The target is aminopyrimidine aminohydrolase from Pseudomonadota.

Target sequence: MNSNENSLFGRLRTTAGENWTDFSCHPFVRGLGDGTLPKSCFRYYLVQDYLFLFQFARAYALAAYKAENLDELRHATTTISNIVDVEMALHIKYCARWGITKDAISTQQEDLATTAYTRFVLDCGHRGDLLDLATALTPCVAGYAEIGHTLACDSATLHEGNPYLSWIEMYASDEYQKVSGDSLAQLERLAQQRGGEARFETLSELFNQATRLETAFWDMGWNQQSL

Starting minibinder: MFFFIFRILNSLLADAEASRDDDDDDDDDSGGGASAAMWQFYKLFRAFIDDDDDDDAASYEDFARIVRRFYEENRDFLNSSQKNFILFFIR

Predicted complex (target, then binder):
């Protein structure tokens, strides 16, 4: 018996099938692992990821609004504070390491992939309850944990001389794996409290769409090399 | 996506503090050394983040140089999780 496979996330991931592998095994991801991803692709992804963070904070404002107890409310407000007070500033500084100026970030328009993904998540939070929103947020949080772990364990991953090694190691770290695990535990509690079993088909549709939007976000960065 | 970095830092800081408070016997400075080292890193990190005027590549390179020196001076006090997190900023 395997409780992770029977969890809401485990069932959502399994039902997503090829949509999940298109996301988690994308050529962008393989390029991170073997070090062949063109730097222009990664830079564009980083800029768009900054714009994503702002909308992600707004999604957690909806999570706070939809909270029905103090634990849910505290989790949401802590996440907002961490994003707006620290993570967005750190992202600007990390972008500078990659030759991206603060001015370049401030003048960048959202890619259509960024808009589609963020507005889908926000729509889930507007129209649904906290379980709907948490489901739509899960591919991002859990997916990066799986990608980081898989790349770190893959013998094909370039270690010495890989410009993307720090990205891989951060998401593969025990600390990020715990962050992902805590989020999945929260998703499972919400499923038990808010009728997740009866709602599985609807939740699976949200999860799948968010997963496809993650793939489109990779495509956005990946396709920069064709310009 | 880096929105969990500060949560991780706070968790590592809390773990270092818990090691310092283990039992009343504090003749073992390794726990106290880890706590002091992690608080020193936190101060470096906050100074870096809070400096809105130096958001260029040279500013990051200066921070990375400071963190590398910090790492070399403190690595013997740090566990593998603490080391891996700090090394993120200099790799």
């Amino acid at each position: 018996m395997n409780s992770n496979e029977n969890s809401l996330f485990g069932r959502l991931r399994t039902t997503a099938g090829e949509n999940w592998t298109d996301f988690s095994c994308h050529p962008f991801v393989r390029g991170l692992g073997d070090g062949t991803l063109p730097k222009s692709c990664f830079r564009y992804y980083l800029v768009q990821d900054y714009l994503f963070l702002f909308q992600f904070a707004r999604a957690y404002a909806l999570a706070a609004y939809k909270a029905e107890n103090l634990d849910e409310l505290r989790h949401a407000t802590t996440t907002i504070s961490n994003i707006v007070d620290v993570e967005m500033a750190l992202h600007i500084k990390y972008c500078a390491r990659w030759g991206i100026t603060k001015d370049a970030i401030s003048t960048q328009q959202e890619d259509l992939a960024t808009t589609a993904y963020t507005r889908f998540v926000l729509d889930c939070g507007h129209r649904g309850d906290l379980l709907d929103l948490a489901t739509a947020l899960t591919p991002c949080v859990a997916g990066y944990a799986e990608i980081g772990h898989t790349l770190a364990c893959d013998s094909a991953t370039l270690h010495e001389g890989n410009p993307y090694l720090s990205w891989i190691e951060m998401y593969a770290s025990d600390e990020y794996q715990k962050v992902s695990g805590d989020s999945l535990a929260q998703l499972e509690r919400l499923a038990q409290q808010r009728g997740g079993e009866a709602r599985f088909e609807t939740l699976s549709e949200l999860f799948n769409q968010a997963t496809r939007l993650e793939t489109a976000f990779w495509d956005m960065g990946w396709n920069q090399q064709s310009l | 996506m880096f929105f969990f970095i500060f949560r991780i830092l706070n968790s590592l800081l809390a773990d270092a503090e818990a090691s310092r408070d283990d039992d009343d016997d504090d003749d073992d400075d390794s726990g106290g050394g880890a706590s002091a080292a992690m608080w020193q890193f936190y101060k470096l990190f906050r100074a870096f983040i809070d400096d809105d005027d130096d958001d260029d590549a040279a500013s990051y390179e200066d921070f990375a140089r400071i963190v590398r020196r910090f790492y070399e001076e403190n690595r013997d006090f740090l566990n593998s999780s603490q080391k891996n997190f700090i090394l993120f900023f200099i790799r």

Every structure and binding outcome here comes from computed prediction, and none is measured.

The first step makes four mutations in the binder: Met1→Pro, Phe2→Met, Phe3→Gln and Phe6→Tyr. Met1 packs against target Cys140 and Tyr144, Phe2 against His91 and Tyr94, Phe3 against Leu53, Phe56 and Ile83, and Phe6 against Asn82 and Val86. Predicted affinity is lower, so the starting design remains the incumbent. Pro1, Met2 and Tyr6 keep those packing partners, but Gln3 retains only target Phe56. A polar amide probably suits this hydrophobic patch poorly, though it is not tested alone.

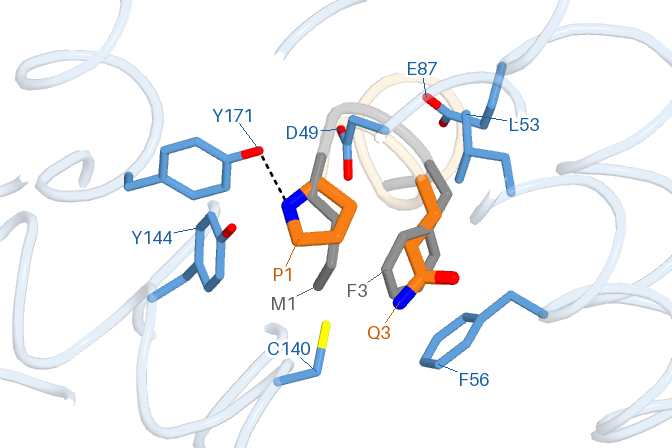
Met1→Pro and Phe3→Gln with target Leu53, Phe56, Cys140 and Tyr144, showing old side chains in gray, new ones in orange and target residues in blue. Throughout, dashed lines are the polar contacts of just the one model drawn; the discussion ignores those that don't recur across predictions.

Step 2 pairs Ile8→Val with Arg91→Asp. Ile8 rests on target Glu175 and Tyr176, and Arg91 forms a salt bridge with target Glu169. The pair is predicted to be harmful and is dropped. Val8 trades Glu175 for target Met170, while Asp91 loses the salt bridge. Either the shorter side chain or the reversed charge could be responsible.

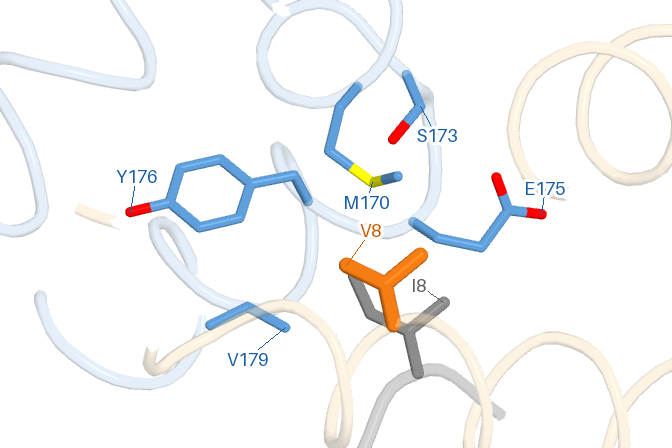
Ile8→Val with target Met170, Glu175 and Tyr176.

Step 3 combines Phe4→Tyr, Ile5→Leu, Phe6→Met and Ile8→Leu. Phe4 lies against target Val141, Tyr176 and Val179, and Ile5 against Leu90 and Met170. Phe6 covers target Asn82 and Val86, and Ile8 meets Glu175 and Tyr176. The set is predicted to be severely damaging. No reliable bound structure emerges, so individual contacts cannot be assessed. Each swap is chemically modest, which suggests that this stretch depends on side-chain shape as well as hydrophobicity.

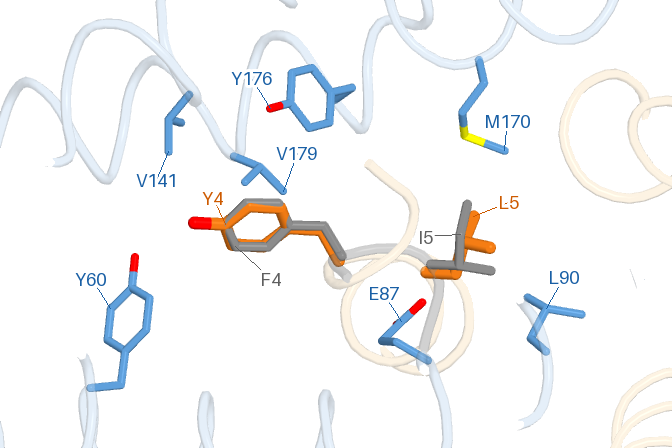
Phe4→Tyr and Ile5→Leu with target Leu90, Val141, Met170, Tyr176 and Val179.

Step 4 is the single mutation Ile8→Met, at the residue packed against target Glu175 and Tyr176. It is predicted to be helpful, and this design becomes the incumbent. Met8 keeps both partners and adds target Met170. Its longer, flexible side chain plausibly spans all three, where isoleucine and valine each reach only part of the site.

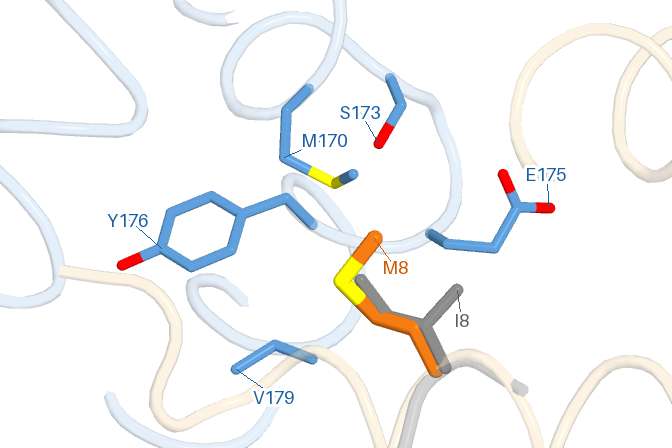
Ile8→Met with target Met170, Glu175 and Tyr176.

In step 5 the mutations are Met1→Phe, Phe2→Asn, Asp55→Asn and Tyr60→His. Met1 touches target Cys140, Tyr144 and Tyr171, and Phe2 touches His91 and Tyr94. Asp55 makes salt bridges to target Lys93 and Lys102, and Tyr60 lies along Lys93, Tyr94 and Arg97. Predicted affinity is much lower, and the placement of the binder becomes uncertain. Crowding at position 1, polarity at 2, lost charge at 55 and a smaller ring at 60 are all possible causes.

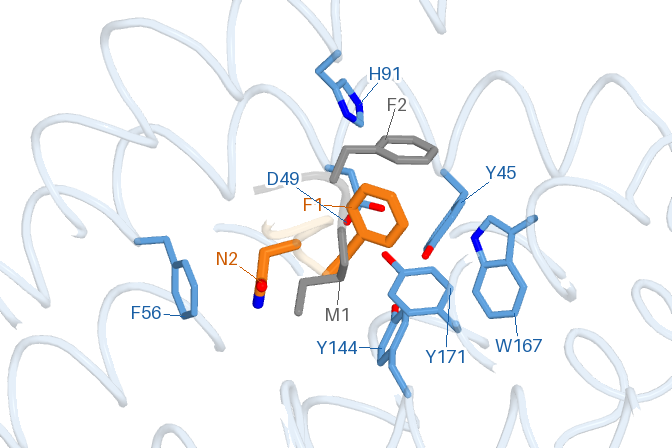
Met1→Phe and Phe2→Asn with target Asp49, His91, Tyr144 and Tyr171.

Step 6 tries Ser81→Asn and Phe89→Ile in the binder's fourth helix. Ser81 hydrogen-bonds to target Glu175, while Phe89 only grazes target Leu90. Together they are predicted to be very harmful. Asn81 loses the hydrogen bond and just brushes target Asp174 and Glu175, and Ile89 has no lasting partner. These small contact changes hardly explain so large a drop, and Phe89 may also support the binder's own fold.

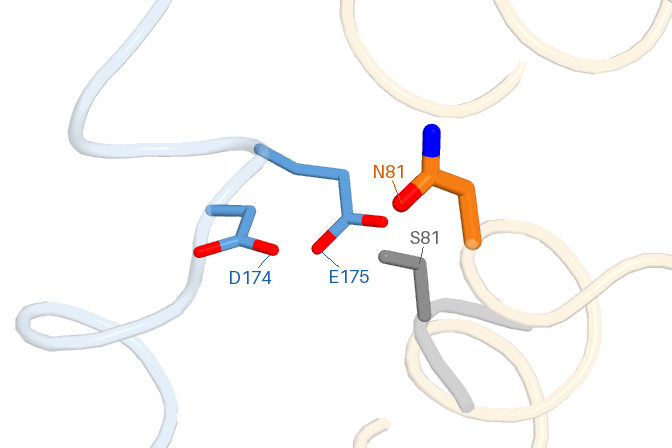
Ser81→Asn with target Asp174 and Glu175.

Step 7 makes only Phe48→Asp. Phe48, in the second helix, packs against target Lys93 and hydrogen-bonds to it through the backbone. The mutation is predicted to be highly damaging, leaving no dependable model of the complex. An acid beside a lysine looks attractive on paper, but lysine also has a long hydrocarbon stem. The ring probably covers that stem, and may brace the binder, in a way aspartate cannot.

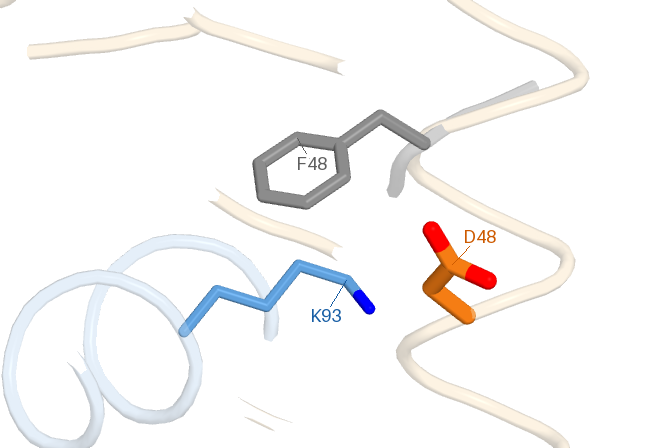
Phe48→Asp with target Lys93, the variant overlaid on the earlier design's pose.

Step 8 brings Met1→Gly, Phe2→Ala, Arg46→Asn and Phe88→Met. Met1 sits against target Cys140, Tyr144 and Tyr171, and Phe2 against His91 and Tyr94. Arg46 skims target Val86, and Phe88 packs on Ser166 and Met170. Predicted affinity is far lower. Gly1 keeps only backbone hydrogen bonds, Ala2 shifts to target Phe56, Asn46 makes no stable contact, and Met88 retains just Met170. The unmutated binder Phe3 also leaves target Leu53, Phe56 and Ile83, suggesting that the N-terminus slips when its first side chains are trimmed.

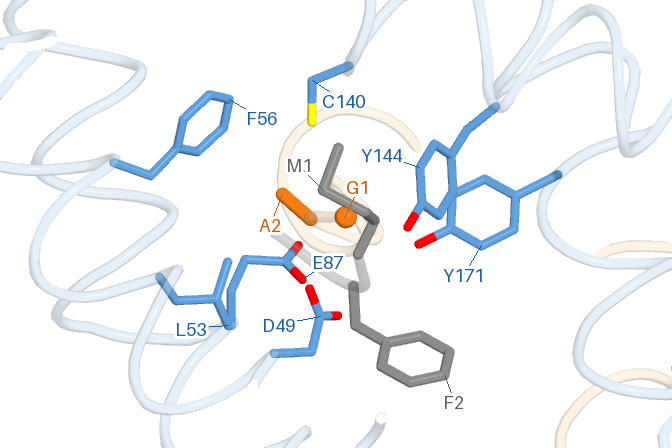
Met1→Gly and Phe2→Ala with target Asp49, Phe56, Cys140, Tyr144 and Tyr171.

Step 9 tests Leu12→Lys, at a first-helix residue that leans on target Glu175. This is predicted to be strongly harmful, and the binder has no convincing placement. The prospect of pairing with the glutamate evidently does not compensate. Leucine may be needed for nonpolar packing, either on the target or within the binder.

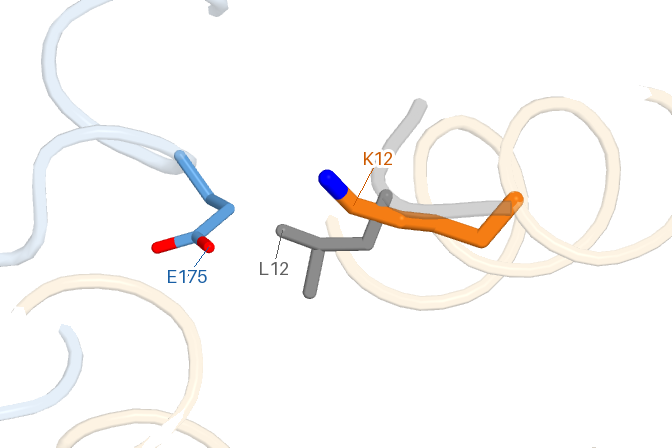
Leu12→Lys with target Glu175.

Step 10 groups Met8→Pro, Leu12→Ala, Phe48→Tyr and Phe88→Ala. Met8 contacts target Met170, Glu175 and Tyr176, and Leu12 shares Glu175. Phe48 contacts target Lys93, and Phe88 contacts Ser166 and Met170. The group is predicted to be badly damaging, with no trustworthy complex to inspect. Proline may distort the first helix, and the alanines remove nonpolar surface, but the effects cannot be separated.

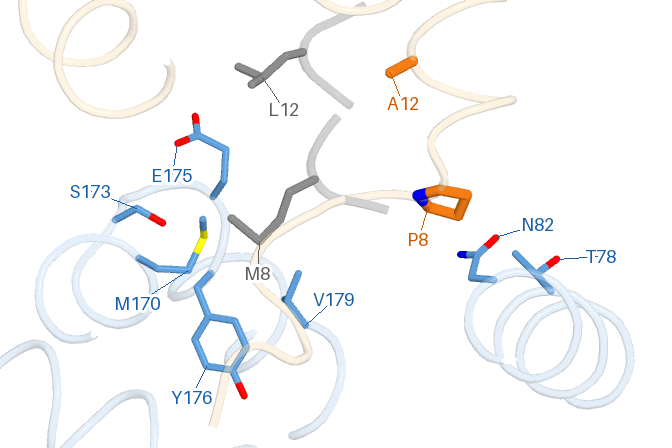
Met8→Pro and Leu12→Ala with target Met170, Glu175 and Tyr176, the variant overlaid on the earlier design's pose.

For step 11 the mutations are Arg7→Lys, Met8→Arg, Asp51→Gly and Asp54→His. Arg7 packs on target Val179 and forms a salt bridge with Asp182, while Met8 spans Met170, Glu175 and Tyr176. Asp51 makes a backbone hydrogen bond to target Lys93, which Asp54 scarcely reaches. Predicted affinity is sharply lower, and the bound arrangement is unresolved. A charge at the packed position 8 is one suspect, and the removal of two acids near Lys93 is another.

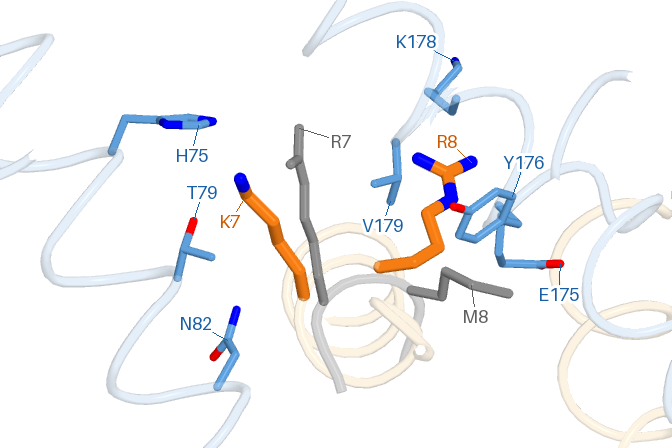
Met8→Arg and Arg7→Lys with target Glu175, Tyr176, Lys178 and Val179.

Step 12 couples Phe4→Leu with Asp56→Arg. Phe4 fits against target Val141, Tyr176 and Val179, whereas Asp56 has only a glancing contact with Ala96. The pair is predicted to be very damaging, and no credible binding geometry results. Leucine may underfill the space the ring occupies, or arginine may be repelled by nearby target Lys93.

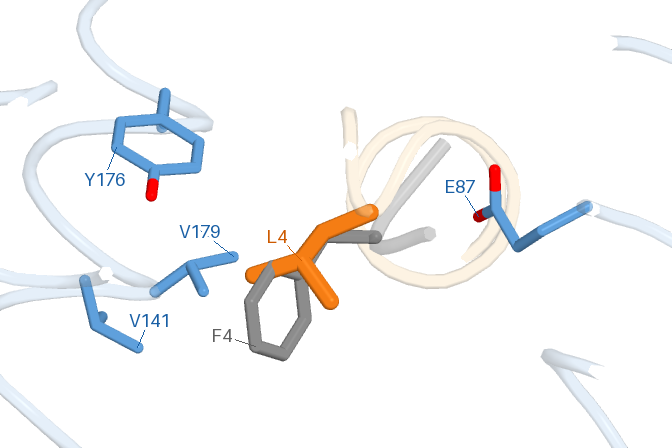
Phe4→Leu with target Val141, Tyr176 and Val179.

Step 13 consists of Phe6→Tyr, Arg7→Gln, Asp54→Pro and Asp62→Arg. Phe6 packs on target Asn82 and Val86, and Arg7 touches Val179 and pairs with Asp182. Asp54 is marginally in contact with target Lys93, and Asp62 has no regular partner. The combination is predicted to be advantageous, and all four mutations pass into the incumbent. Tyr6 keeps the old contacts, Gln7 gives up the salt bridge, and Pro54 and Arg62 stay clear of the target. Binder Asp56 now packs on target Lys93, and binder Ser59 hydrogen-bonds to it. Proline may reshape the loop to allow this, although no single mutation can be credited.

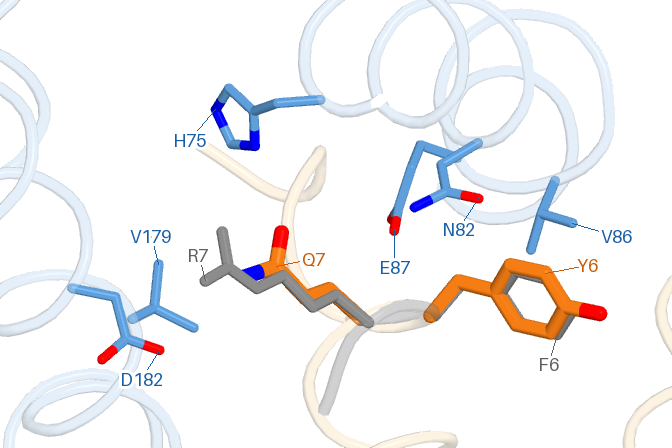
Phe6→Tyr and Arg7→Gln with target Asn82, Val86, Val179 and Asp182.

Step 14 applies Phe3→Met, Met8→Gly, Asp56→Glu and Ser59→Asp. Phe3 contacts target Leu53, Phe56, Ile83 and Glu87, and Met8 contacts Met170, Glu175 and Tyr176. Asp56 and Ser59 both engage target Lys93. Predicted affinity is much lower. Glu56 and Asp59 each form a salt bridge with Lys93, but Met3 and Gly8 keep almost no contact with the target. The added charge pairs apparently cannot make up for the lost packing.

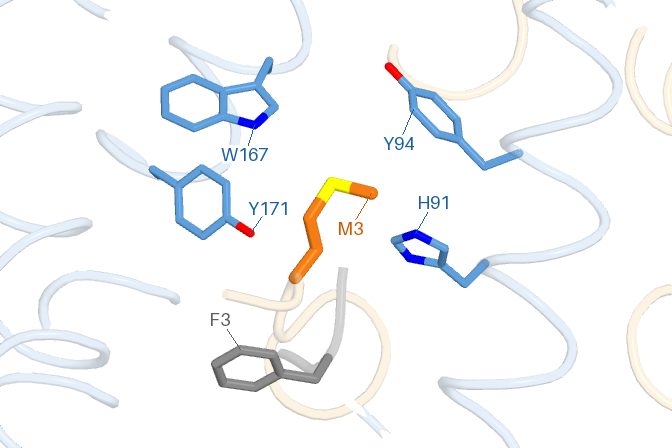
Phe3→Met with target His91, Tyr94, Trp167 and Tyr171, the old binder overlaid on the new pose.

Step 15 introduces Met1→Pro and Asp56→Pro. Met1 packs on target Cys140 and Tyr144, with backbone hydrogen bonds to Asp49 and Tyr171, and Asp56 rests on target Lys93. The pair is predicted to be helpful and gives the new incumbent. Pro1 adds target Phe52 and loses the bond to Asp49, which binder Phe2 now makes. Pro56 extends its packing to target Ile92 and Ala96. Both rings add nonpolar contact and may stiffen the backbone, so either could supply the gain. Pro1 and Tyr6 were also in step 1, which makes them less likely causes of that loss.

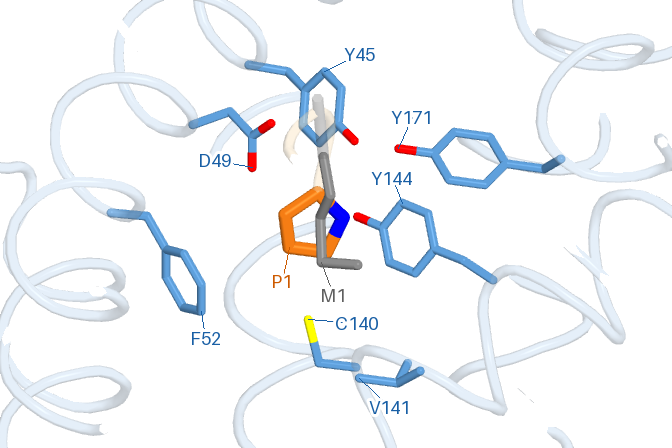
Met1→Pro with target Asp49, Phe52, Cys140, Tyr144 and Tyr171.

Step 16 is Phe3→Val alone, replacing a ring that now contacts target Leu53, Phe56, Glu87 and Cys140. It is predicted to be tolerated, with affinity about unchanged, and the incumbent stays. Val3 packs on target Leu53, Phe56 and Ile83, and binder Phe4 gains a contact with Phe56. The site therefore seems to need nonpolar coverage but not necessarily a ring.

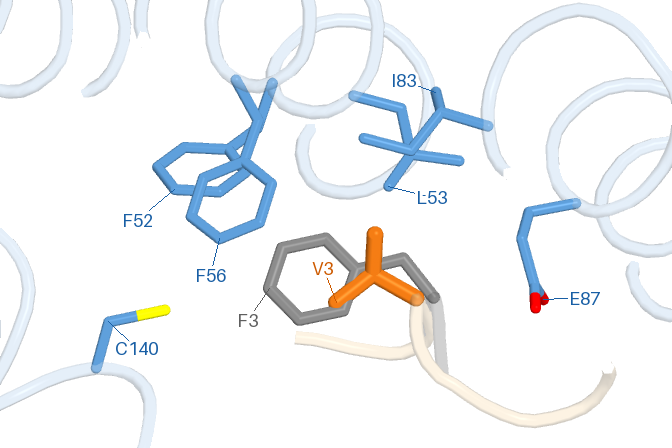
Phe3→Val with target Leu53, Phe56, Ile83, Glu87 and Cys140.

Step 17 isolates Phe2→Met. Phe2 packs on target His91 and Tyr94, and its backbone hydrogen-bonds to Asp49 and Tyr171. The mutation is predicted to be harmless, but offers no gain and is not adopted. Met2 loses His91 while keeping Tyr94 and both hydrogen bonds, which is apparently enough. With this result, Gln3 stands out further as the likely problem in step 1.

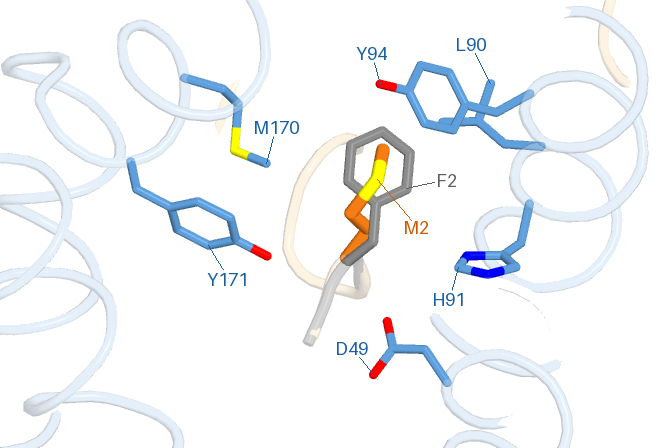
Phe2→Met with target Asp49, His91, Tyr94 and Tyr171.

Step 18 makes Phe3→Leu, Phe4→Trp, Phe48→Trp and Phe88→Leu. Phe3 touches target Leu53, Phe56, Glu87 and Cys140, and Phe4 touches Val141, Tyr176 and Val179. Phe48 lies on target Leu90 and Lys93, and Phe88 on Tyr94, Ser166 and Met170. The set is predicted to be severely harmful. Leu3 has the same partners as the tolerated valine, and Trp48 keeps those of Phe48. Trp4 loses target Val141 and reaches Phe56 and Thr79, while Leu88 exchanges Tyr94 and Ser166 for Glu169. An oversized ring at 4 or a missing ring at 88 seems the likeliest cause.

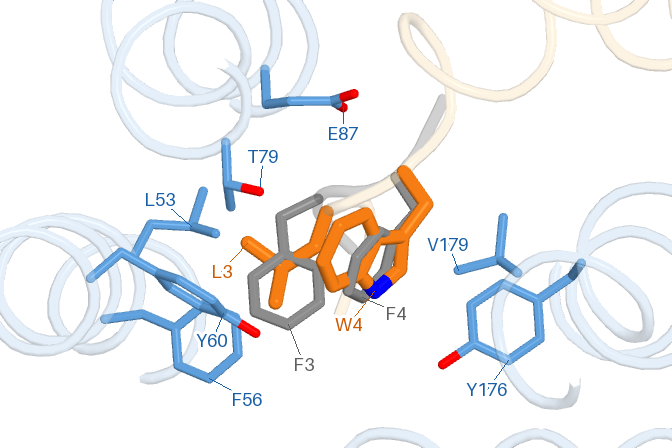
Phe4→Trp and Phe3→Leu with target Leu53, Phe56, Thr79, Tyr176 and Val179.

The best design overall is the incumbent from step 15, carrying Met1→Pro, Phe6→Tyr, Arg7→Gln, Ile8→Met, Asp54→Pro, Asp56→Pro and Asp62→Arg. Its predicted affinity is far higher than that of the start, and its interface is modelled with confidence.

Final sequence: PFFFIYQMLNSLLADAEASRDDDDDDDDDSGGGASAAMWQFYKLFRAFIDDDDPDPAASYERFARIVRRFYEENRDFLNSSQKNFILFFIR

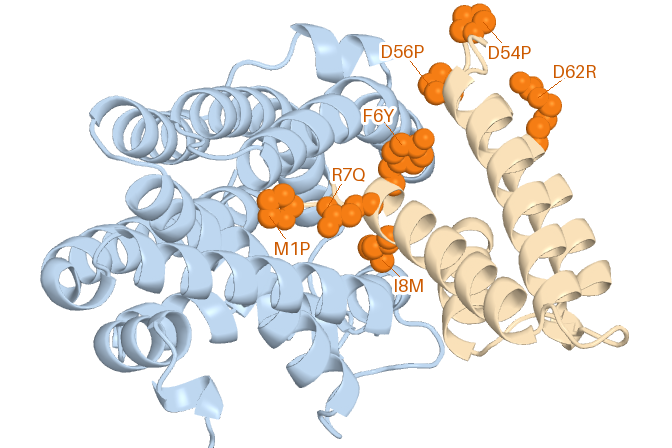
The final complex, with the target in pale blue, the binder in pale orange and side chains that differ from the start as orange spheres.

The predictions favor a largely hydrophobic binder N-terminus fitted closely to the target. Proline at 1 suits target Phe52, Cys140 and Tyr144. Position 2 accepts phenylalanine or methionine against target Tyr94, and position 3 accepts phenylalanine or valine against Leu53 and Phe56. Phenylalanine is the safest choice at 4, beside target Val141, Tyr176 and Val179, although its replacements were only tried in combination. Ile5 and Tyr6 pack on the target and hydrogen-bond to its Glu87 through their backbones. Methionine at 8, spanning target Met170, Glu175 and Tyr176, is the only gain traced to a single mutation.

Further along the binder, the predictions favor keeping Leu12 and Phe48, and surrounding target Lys93 with packing from Phe48, Pro56 and Tyr60 plus a hydrogen bond from Ser59. Ser81, Phe88 and Arg91 are also worth retaining, on less direct evidence, while the salt bridge from position 7 appears dispensable. The predictions disfavor stripping side chains from the N-terminal segment, putting a polar residue at 3, and trading nonpolar packing for a charge, even when an opposite charge on the target lies close by.